Interviewer: The target is an EthD family reductase from Sphingomonadaceae.

Target sequence: MYAIVGMLKRPPEWSRAQFRSWWLEEHAEIAKKLPGLRRYTVHPPTDAFDAVSGKLEGEPSQDGLAFLWFDDKEAAEAAFASPQGEHDRVTFGRTGVSVIIFGTAESREMLG

Starting minibinder: SEVEEEFERLFIKLMQLMSEFDNAVKSGHPEATEEAKEAIKAQKDKIYEFAKKNGMPVNFIFNQ

Backbone model:
């Protein structure tokens, strides 16, 4: 199994509601059509700890997590190289949404 | 699956801790800032060990 994990932050000109509308209604429709995608989950944040108040009332600094699951790394690479993957990249790139991408990678022994 | 769900929970916790760190920094709360930093490090270690234990790749690549 192989996961692409994206941690997203909205552009400053978007409200959280505008981001969630784009993310869950527009972007999700594009991403869910990626070939070979086995599981696709999205997790908008609700609360963060506020050190001043000592309560879970703080503002989230990130706007969501997305998990895209594939059979293996090669399947994920093929999906993003496909026409649907290009469409995903192009439409995403027209927004101001930033993303930190976490990918899993195979271990390699590098003794020379 | 249970493995996929747990992996997702571990990353959700990491996102929470990153928010706690950023909030602590904004509020000028140095003890809370250091605690959140250590918690983030510990959480990344948990994710790494979980991935290794379950036969997933052991390296995380940050592509931002």
């Amino acid at each position: 199994m192989y996961a692409i994990v994206g941690m997203l932050k909205r552009p400053p000109e978007w409200s959280r509601a505008q981001f969630r509308s784009w993310w869950l209604e527009e972007h999700a429709e594009i991403a869910k059509k990626l070939p070979g995608l086995r599981r696709y989950t999205v997790h908008p944040p609700t609360d963060a700890f506020d050190a001043v108040s000592g309560k879970l009332e703080g503002e989230p600094s990130q706007d969501g997590l997305a998990f895209l699951w594939f059979d293996d790394k090669e399947a994920a690479e093929a999906a993003f190289a496909s026409p649907q993957g290009e469409h995903d990249r192009v439409t995403f790139g027209r927004t101001g949404v930033s993303v930190i991408i976490f990918g899993t990678a195979e271990s390699r022994e590098m003794l020379g | 699956s249970e493995v996929e769900e747990e992996f997702e929970r571990l990353f959700i916790k990491l996102m929470q801790l990153m928010s706690e760190f950023d909030n602590a920094v904004k509020s000028g709360h140095p003890e809370a800032t250091e605690e959140a930093k250590e918690a983030i490090k510990a959480q990344k270690d948990k994710i790494y060990e979980f991935a290794k234990k379950n036969g997933m790749p052991v390296n995380f690549i940050f592509n931002q």

Designer: Every structure and binding outcome here is a computed prediction, not a laboratory measurement.

Interviewer: The first round makes binder edits E20M and F60Y. E20, in the first helix, lies against target F49, while loop residue F60 grazes target G103 and T104. What happens?

Designer: The pair is predicted to boost binding and becomes the incumbent. M20 reaches target F49, D50 and A51, and Y60 meets target Y2 and forms a backbone hydrogen bond with G103. Methionine plausibly suits this partly greasy, partly acidic loop better than glutamate, though either edit could be responsible.

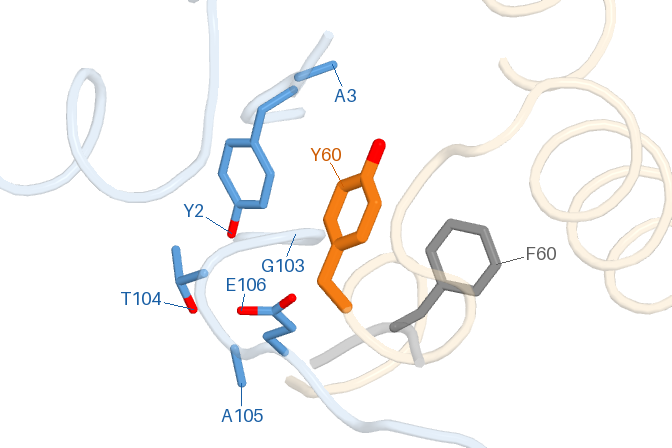
Binder edit F60Y near target Y2 and G103, with the old side chain gray, the new one orange and target residues blue. Throughout, dashed lines are the polar contacts of just the one model drawn; the description keeps to bonds found in a majority of the models.

Interviewer: Next come E5D, F11K and N63D. In the binder's helix, E5 brushes target R39 and F11 rests on V5, F67 and F102; loop residue N63 touches target A105.

Designer: This ranks far worse, with no reliable placement of the binder. The likeliest cause is lysine's charge in a hydrophobic patch of the target's sheet.

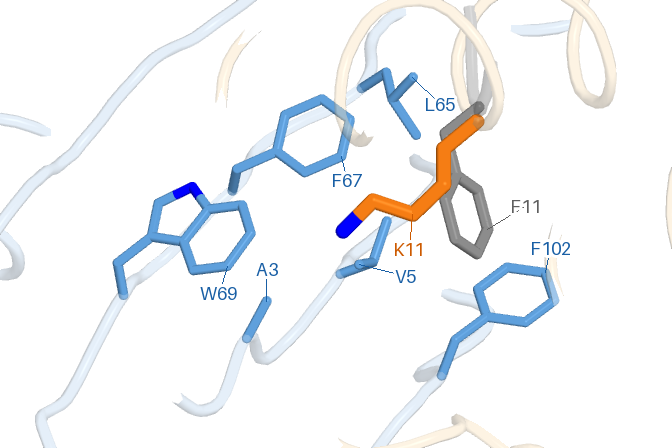
Binder edit F11K with target V5, F67 and F102.

Interviewer: What about N59K, Y60F and I61P in the binder's loop? N59 touches target S107, Y60 contacts Y2 and G103, and I61 skims F102 and G103.

Designer: They rank better and carry forward. K59 makes a backbone hydrogen bond with target T104, and P61 settles against I101 and G103, while the restored F60 only grazes F102. Proline may steady the loop alongside that target strand. Tyrosine at binder position 60 is evidently dispensable here.

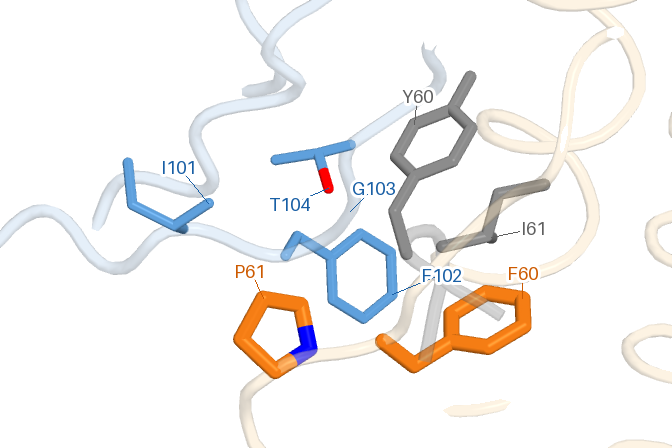
Binder edits Y60F and I61P beside target I101 through T104.

Interviewer: Now F11D, N23R and K59L. Binder F11 covers target V5, F67, F102 and G103, helix residue N23 hydrogen-bonds to the target's E59 backbone, and K59 pairs with T104.

Designer: The set is computed to be strongly unfavorable, and the binding position becomes uncertain. Burying aspartate among hydrophobic side chains is probably costly, although the other edits may contribute.

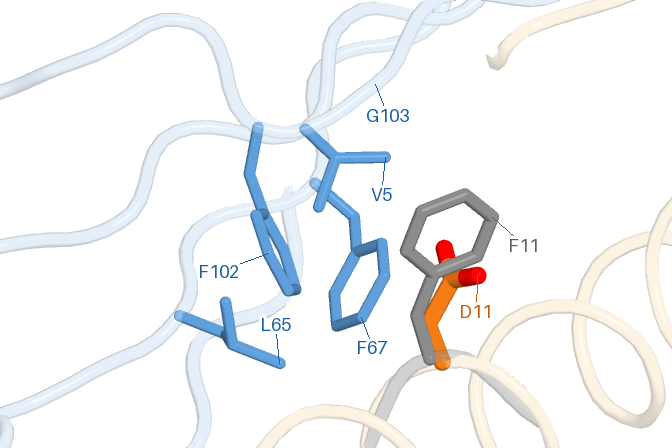
Binder edit F11D among target V5, L65, F67 and F102.

Interviewer: Take E8V, Q16Y and M56L. In the binder's helix, E8 forms a salt bridge with target R39 and hydrogen bonds with T41 and W69, while Q16 hydrogen-bonds to D47. Loop residue M56 touches target W69 and S107.

Designer: These are predicted to diminish binding sharply. V8 touches target H43 and F67 but cannot replace glutamate's polar bonds. Y16 loses the bond to target D47, and L56 keeps only W69. The missing polar partners likely explain much of the drop.

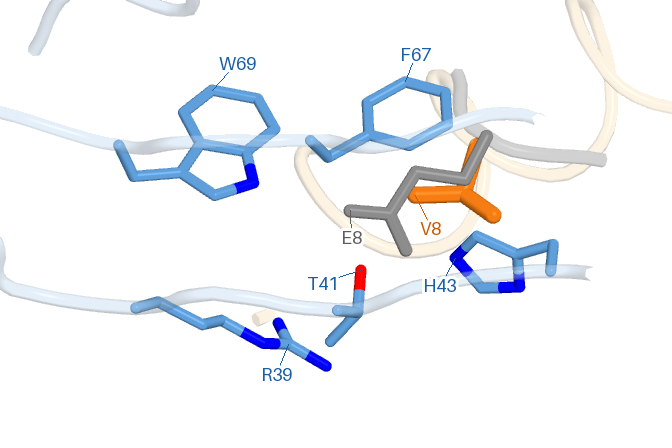
Binder edit E8V facing target R39, T41 and W69.

Interviewer: And E8L, K13F and G55S? Binder E8 holds that same polar network, helix residue K13 leans on target F49, and loop residue G55 skims target E106 and S107.

Designer: The variant ranks far below the incumbent, and its placement is unresolved. Leucine, like valine, offers target R39 no countercharge, which may be the main problem.

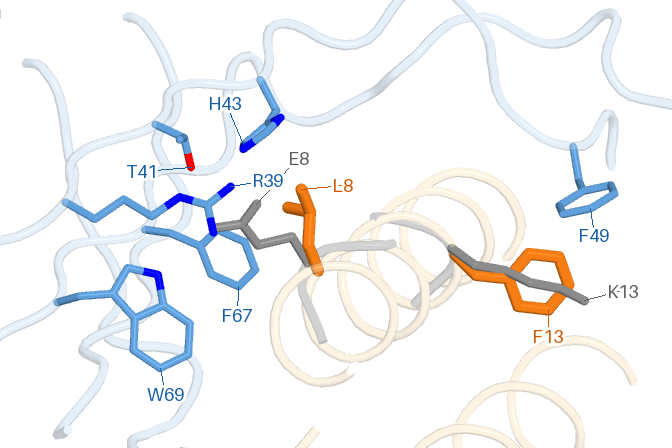
Binder edits E8L and K13F with target R39, W69 and F49.

Interviewer: Another round combines E8D and F11D, changing the binder's partner for target R39 and its ring against V5, F67 and F102.

Designer: That is computed to be highly unfavorable, leaving no trustworthy arrangement. D8 keeps the charge but may be too short, while D11 brings charge to a greasy surface. Their effects cannot be separated.

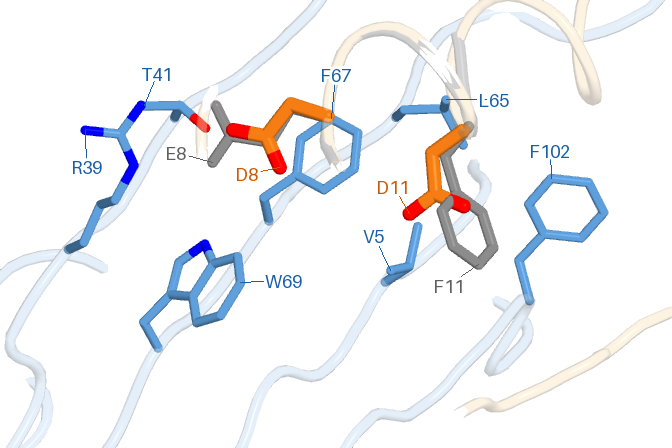
Binder edits F11D and E8D near target V5, R39 and F67.

Interviewer: How do M20P, P57V and V58K fare? Binder M20 spans target F49 to A51. In the loop, P57 has a backbone bond with target E106, and V58 rests on A105.

Designer: They rank much worse. P20 loses target D50, V57 bonds to A105 instead of E106, and K58 scarcely reaches A105. Proline may distort the helix, and the loop's pairing appears to slip.

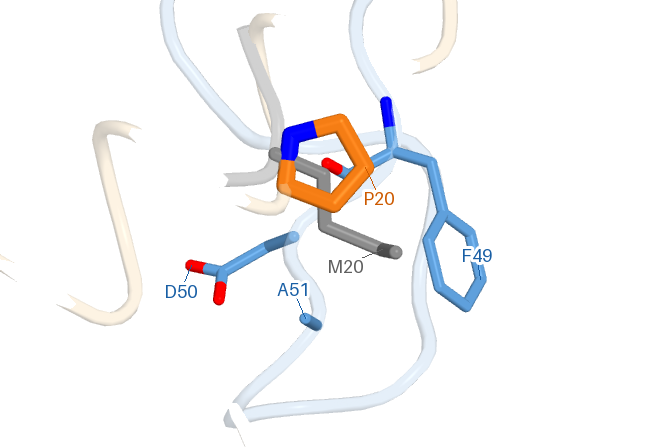
Binder edit M20P against target F49, D50 and A51.

Interviewer: Then E4M and S19Q, both in the binder's first helix. E4 lies against target R39 and W69; S19 touches P60 and hydrogen-bonds to the backbone and side chain of S61.

Designer: Together they are predicted to diminish binding greatly. M4 keeps its neighbors and adds target M1, but Q19 trades the S61 bonds for one to the Q62 backbone. I suspect glutamine is too long for serine's snug site.

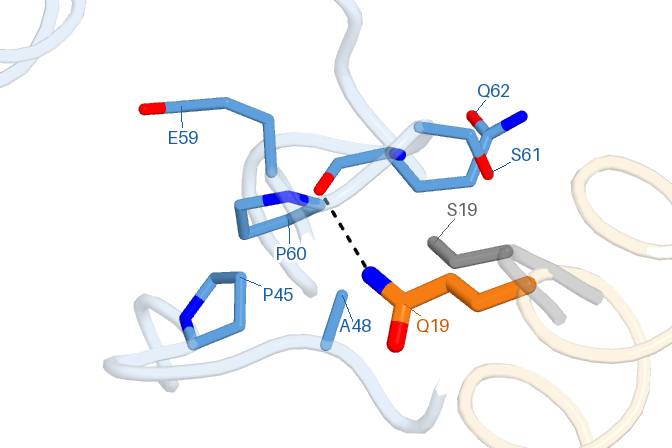
Binder edit S19Q by target P60, S61 and Q62.

Interviewer: Consider L17V, G55Y and P61G. Binder L17, in the helix, touches target F49, G55 brushes E106 and S107, and P61 sits on I101 and G103.

Designer: The ranking is essentially unchanged, so the incumbent stays. V17 still meets target F49, Y55 makes only glancing contact, and G61 gains a backbone bond with F102. That bond may offset the lost proline packing.

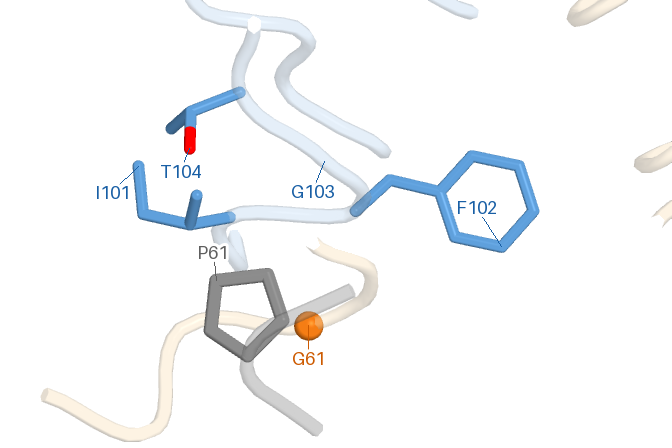
Binder edit P61G along target I101 through T104.

Interviewer: Next are L14A, L17M and K59N. Binder helix residues L14 and L17 touch target F102 and F49 respectively, and K59 has its backbone bond with T104.

Designer: This ranks worse. All those contacts persist, though binder P61 loses target G103. Alanine may cover target F102 less well, but the contacts offer no clear explanation.

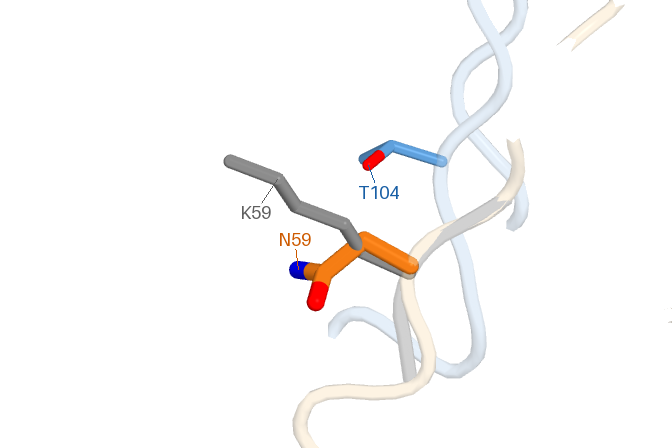
Binder edit K59N beside target T104.

Interviewer: What of M15Y, L17Y and V58L? Binder M15 nestles from the helix among target M7, P45, Q62 and L65, L17 touches F49, and V58 touches A105.

Designer: The combination is computed to be very unfavorable. Y15 adds hydrogen bonds to the target backbone from Q62 to G64, and Y17 keeps F49. However, L58 hardly meets target A105, and binder P57 loses its bond to E106. The extra bulk may displace the binder, so added contacts need not mean improvement.

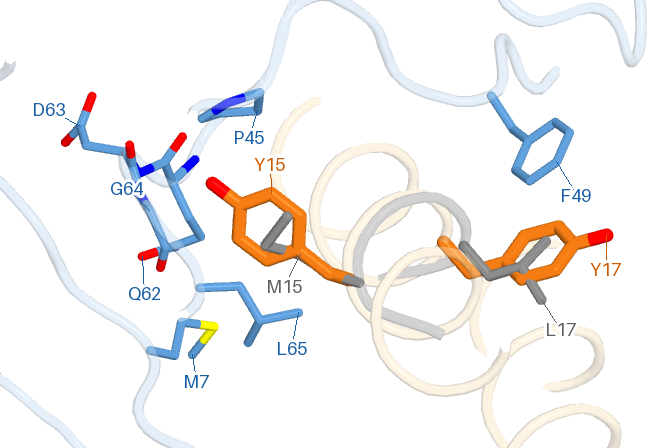
Binder edits M15Y and L17Y near target M7, F49 and Q62 through L65.

Interviewer: Now E8D, F11Q and N23L. Binder E8 pairs with target R39, F11 fills the patch around F67, and N23 bonds to the E59 backbone.

Designer: It ranks far worse, with no dependable bound structure. Glutamine is neutral yet polar, so avoiding charge at binder position 11 may be insufficient. The shortened acid and leucine's inability to make that hydrogen bond are also suspects.

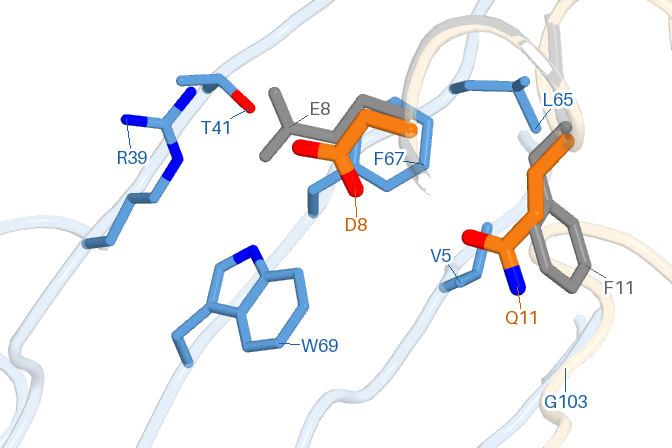
Binder edits E8D and F11Q with target R39, V5 and F67.

Interviewer: Suppose the edits are E4S and K13L. Binder E4 contacts target R39 and W69, and K13 contacts F49.

Designer: They are predicted to diminish binding. S4 retains only target W69, L13 has no consistent partner, and binder F7 loses target A3, V5 and A105. Both edited positions may need longer side chains to reach the target.

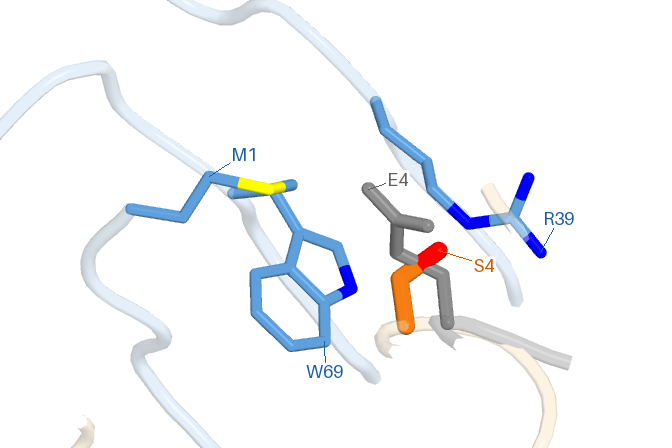
Binder edit E4S near target M1, R39 and W69.

Interviewer: And E4M, E35M and Y48R? Binder E4 lies on target R39 and W69, while E35 and Y48, in the second helix, make no lasting target contact.

Designer: This set ranks better and becomes the incumbent. M4 touches target M1, R39 and W69, M35 grazes A51, and R48 stays off the interface. Binder Q16 also gains a backbone bond with target F49. Methionine's long nonpolar chain plausibly suits position 4, though its contribution is not isolated. Since E4M also accompanied S19Q, that earlier drop points more toward S19Q.

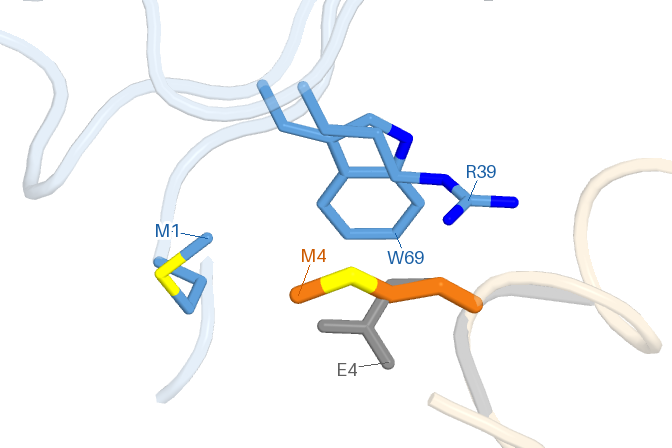
Binder edit E4M with target M1, R39 and W69.

Interviewer: Then I12T, V58P and P61E. Binder helix residue I12 rests on target H43 and F67, V58 on A105, and P61 on I101.

Designer: These are computed to be markedly unfavorable. T12 makes only faint contact, P58 loses its hold, and E61 touches target A105 instead of I101. The helix probably loses hydrophobic coverage while the loop shifts along the strand.

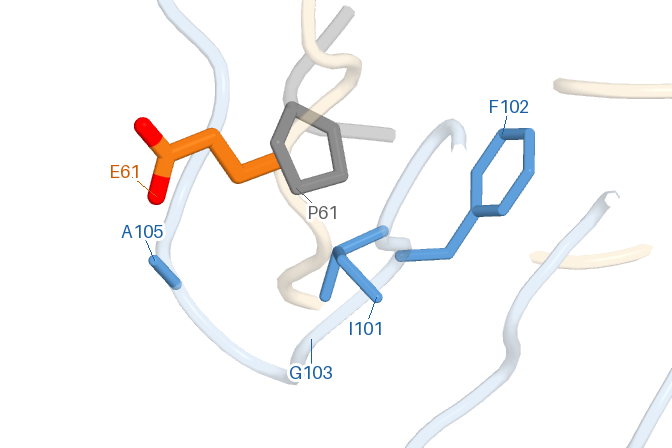
Binder edit P61E near target I101 and A105.

Interviewer: How about K13S, S19V and N23Q? Binder K13 touches target F49, S19 bonds to S61, and N23 bonds to the E59 backbone.

Designer: They rank much worse. S13 falls out of contact, V19 touches target A48, P60 and Q62, and Q23 moves to D50. The hydrogen bonds from binder positions 19 and 23 disappear, likely loosening that end of the helix.

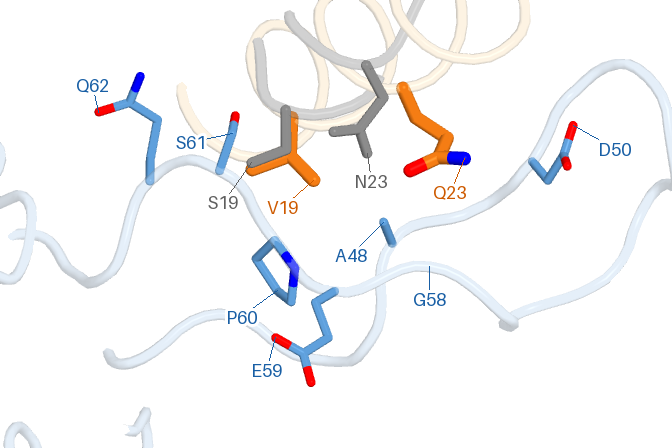
Binder edits S19V and N23Q around target D50 and E59 through Q62.

Interviewer: Which design comes out best overall?

Designer: The one carrying E4M, E20M, E35M, Y48R, N59K and I61P, with F60 restored. It ranks far better than the start, and its predicted interface is confident.

Final sequence: SEVMEEFERLFIKLMQLMSMFDNAVKSGHPEATEMAKEAIKAQKDKIREFAKKNGMPVKFPFNQ

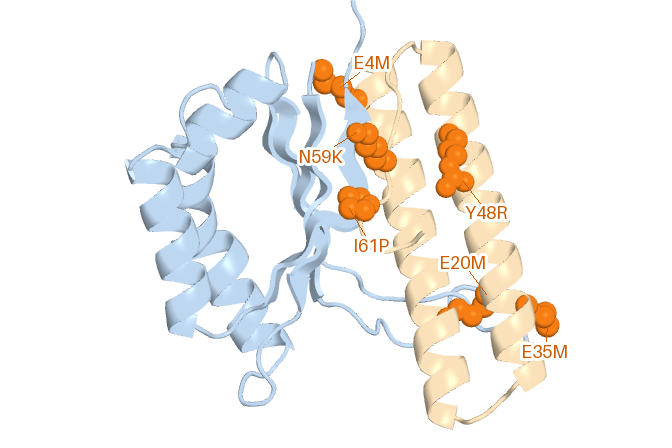
The final complex, with the target pale blue, the binder pale orange and side chains that differ from the start as orange spheres.

Interviewer: So what does this target want from a binder?

Designer: The predictions favor a helix laying hydrophobic side chains across the target's sheet: binder F7 and F11 around target V5, I12 against H43 and F67, and M15 by M7 and L65. They also favor precise polar partners: glutamate at binder position 8 for target R39, T41 and W69, glutamine at 16 for D47, serine at 19 for S61, and asparagine at 23 for the E59 backbone.

Methionines at binder positions 4 and 20 appear to suit the edges, near target W69 and F49. The binder's loop adds backbone bonds to target T104, E106 and R108, with V58 against A105.

Because the edits came in groups, individual preferences remain inferences. The predictions argue against polar residues at binder position 11, replacing E8 or S19, extra bulk at 15, proline at 20, and changes at 58 that loosen the loop from the target's strand.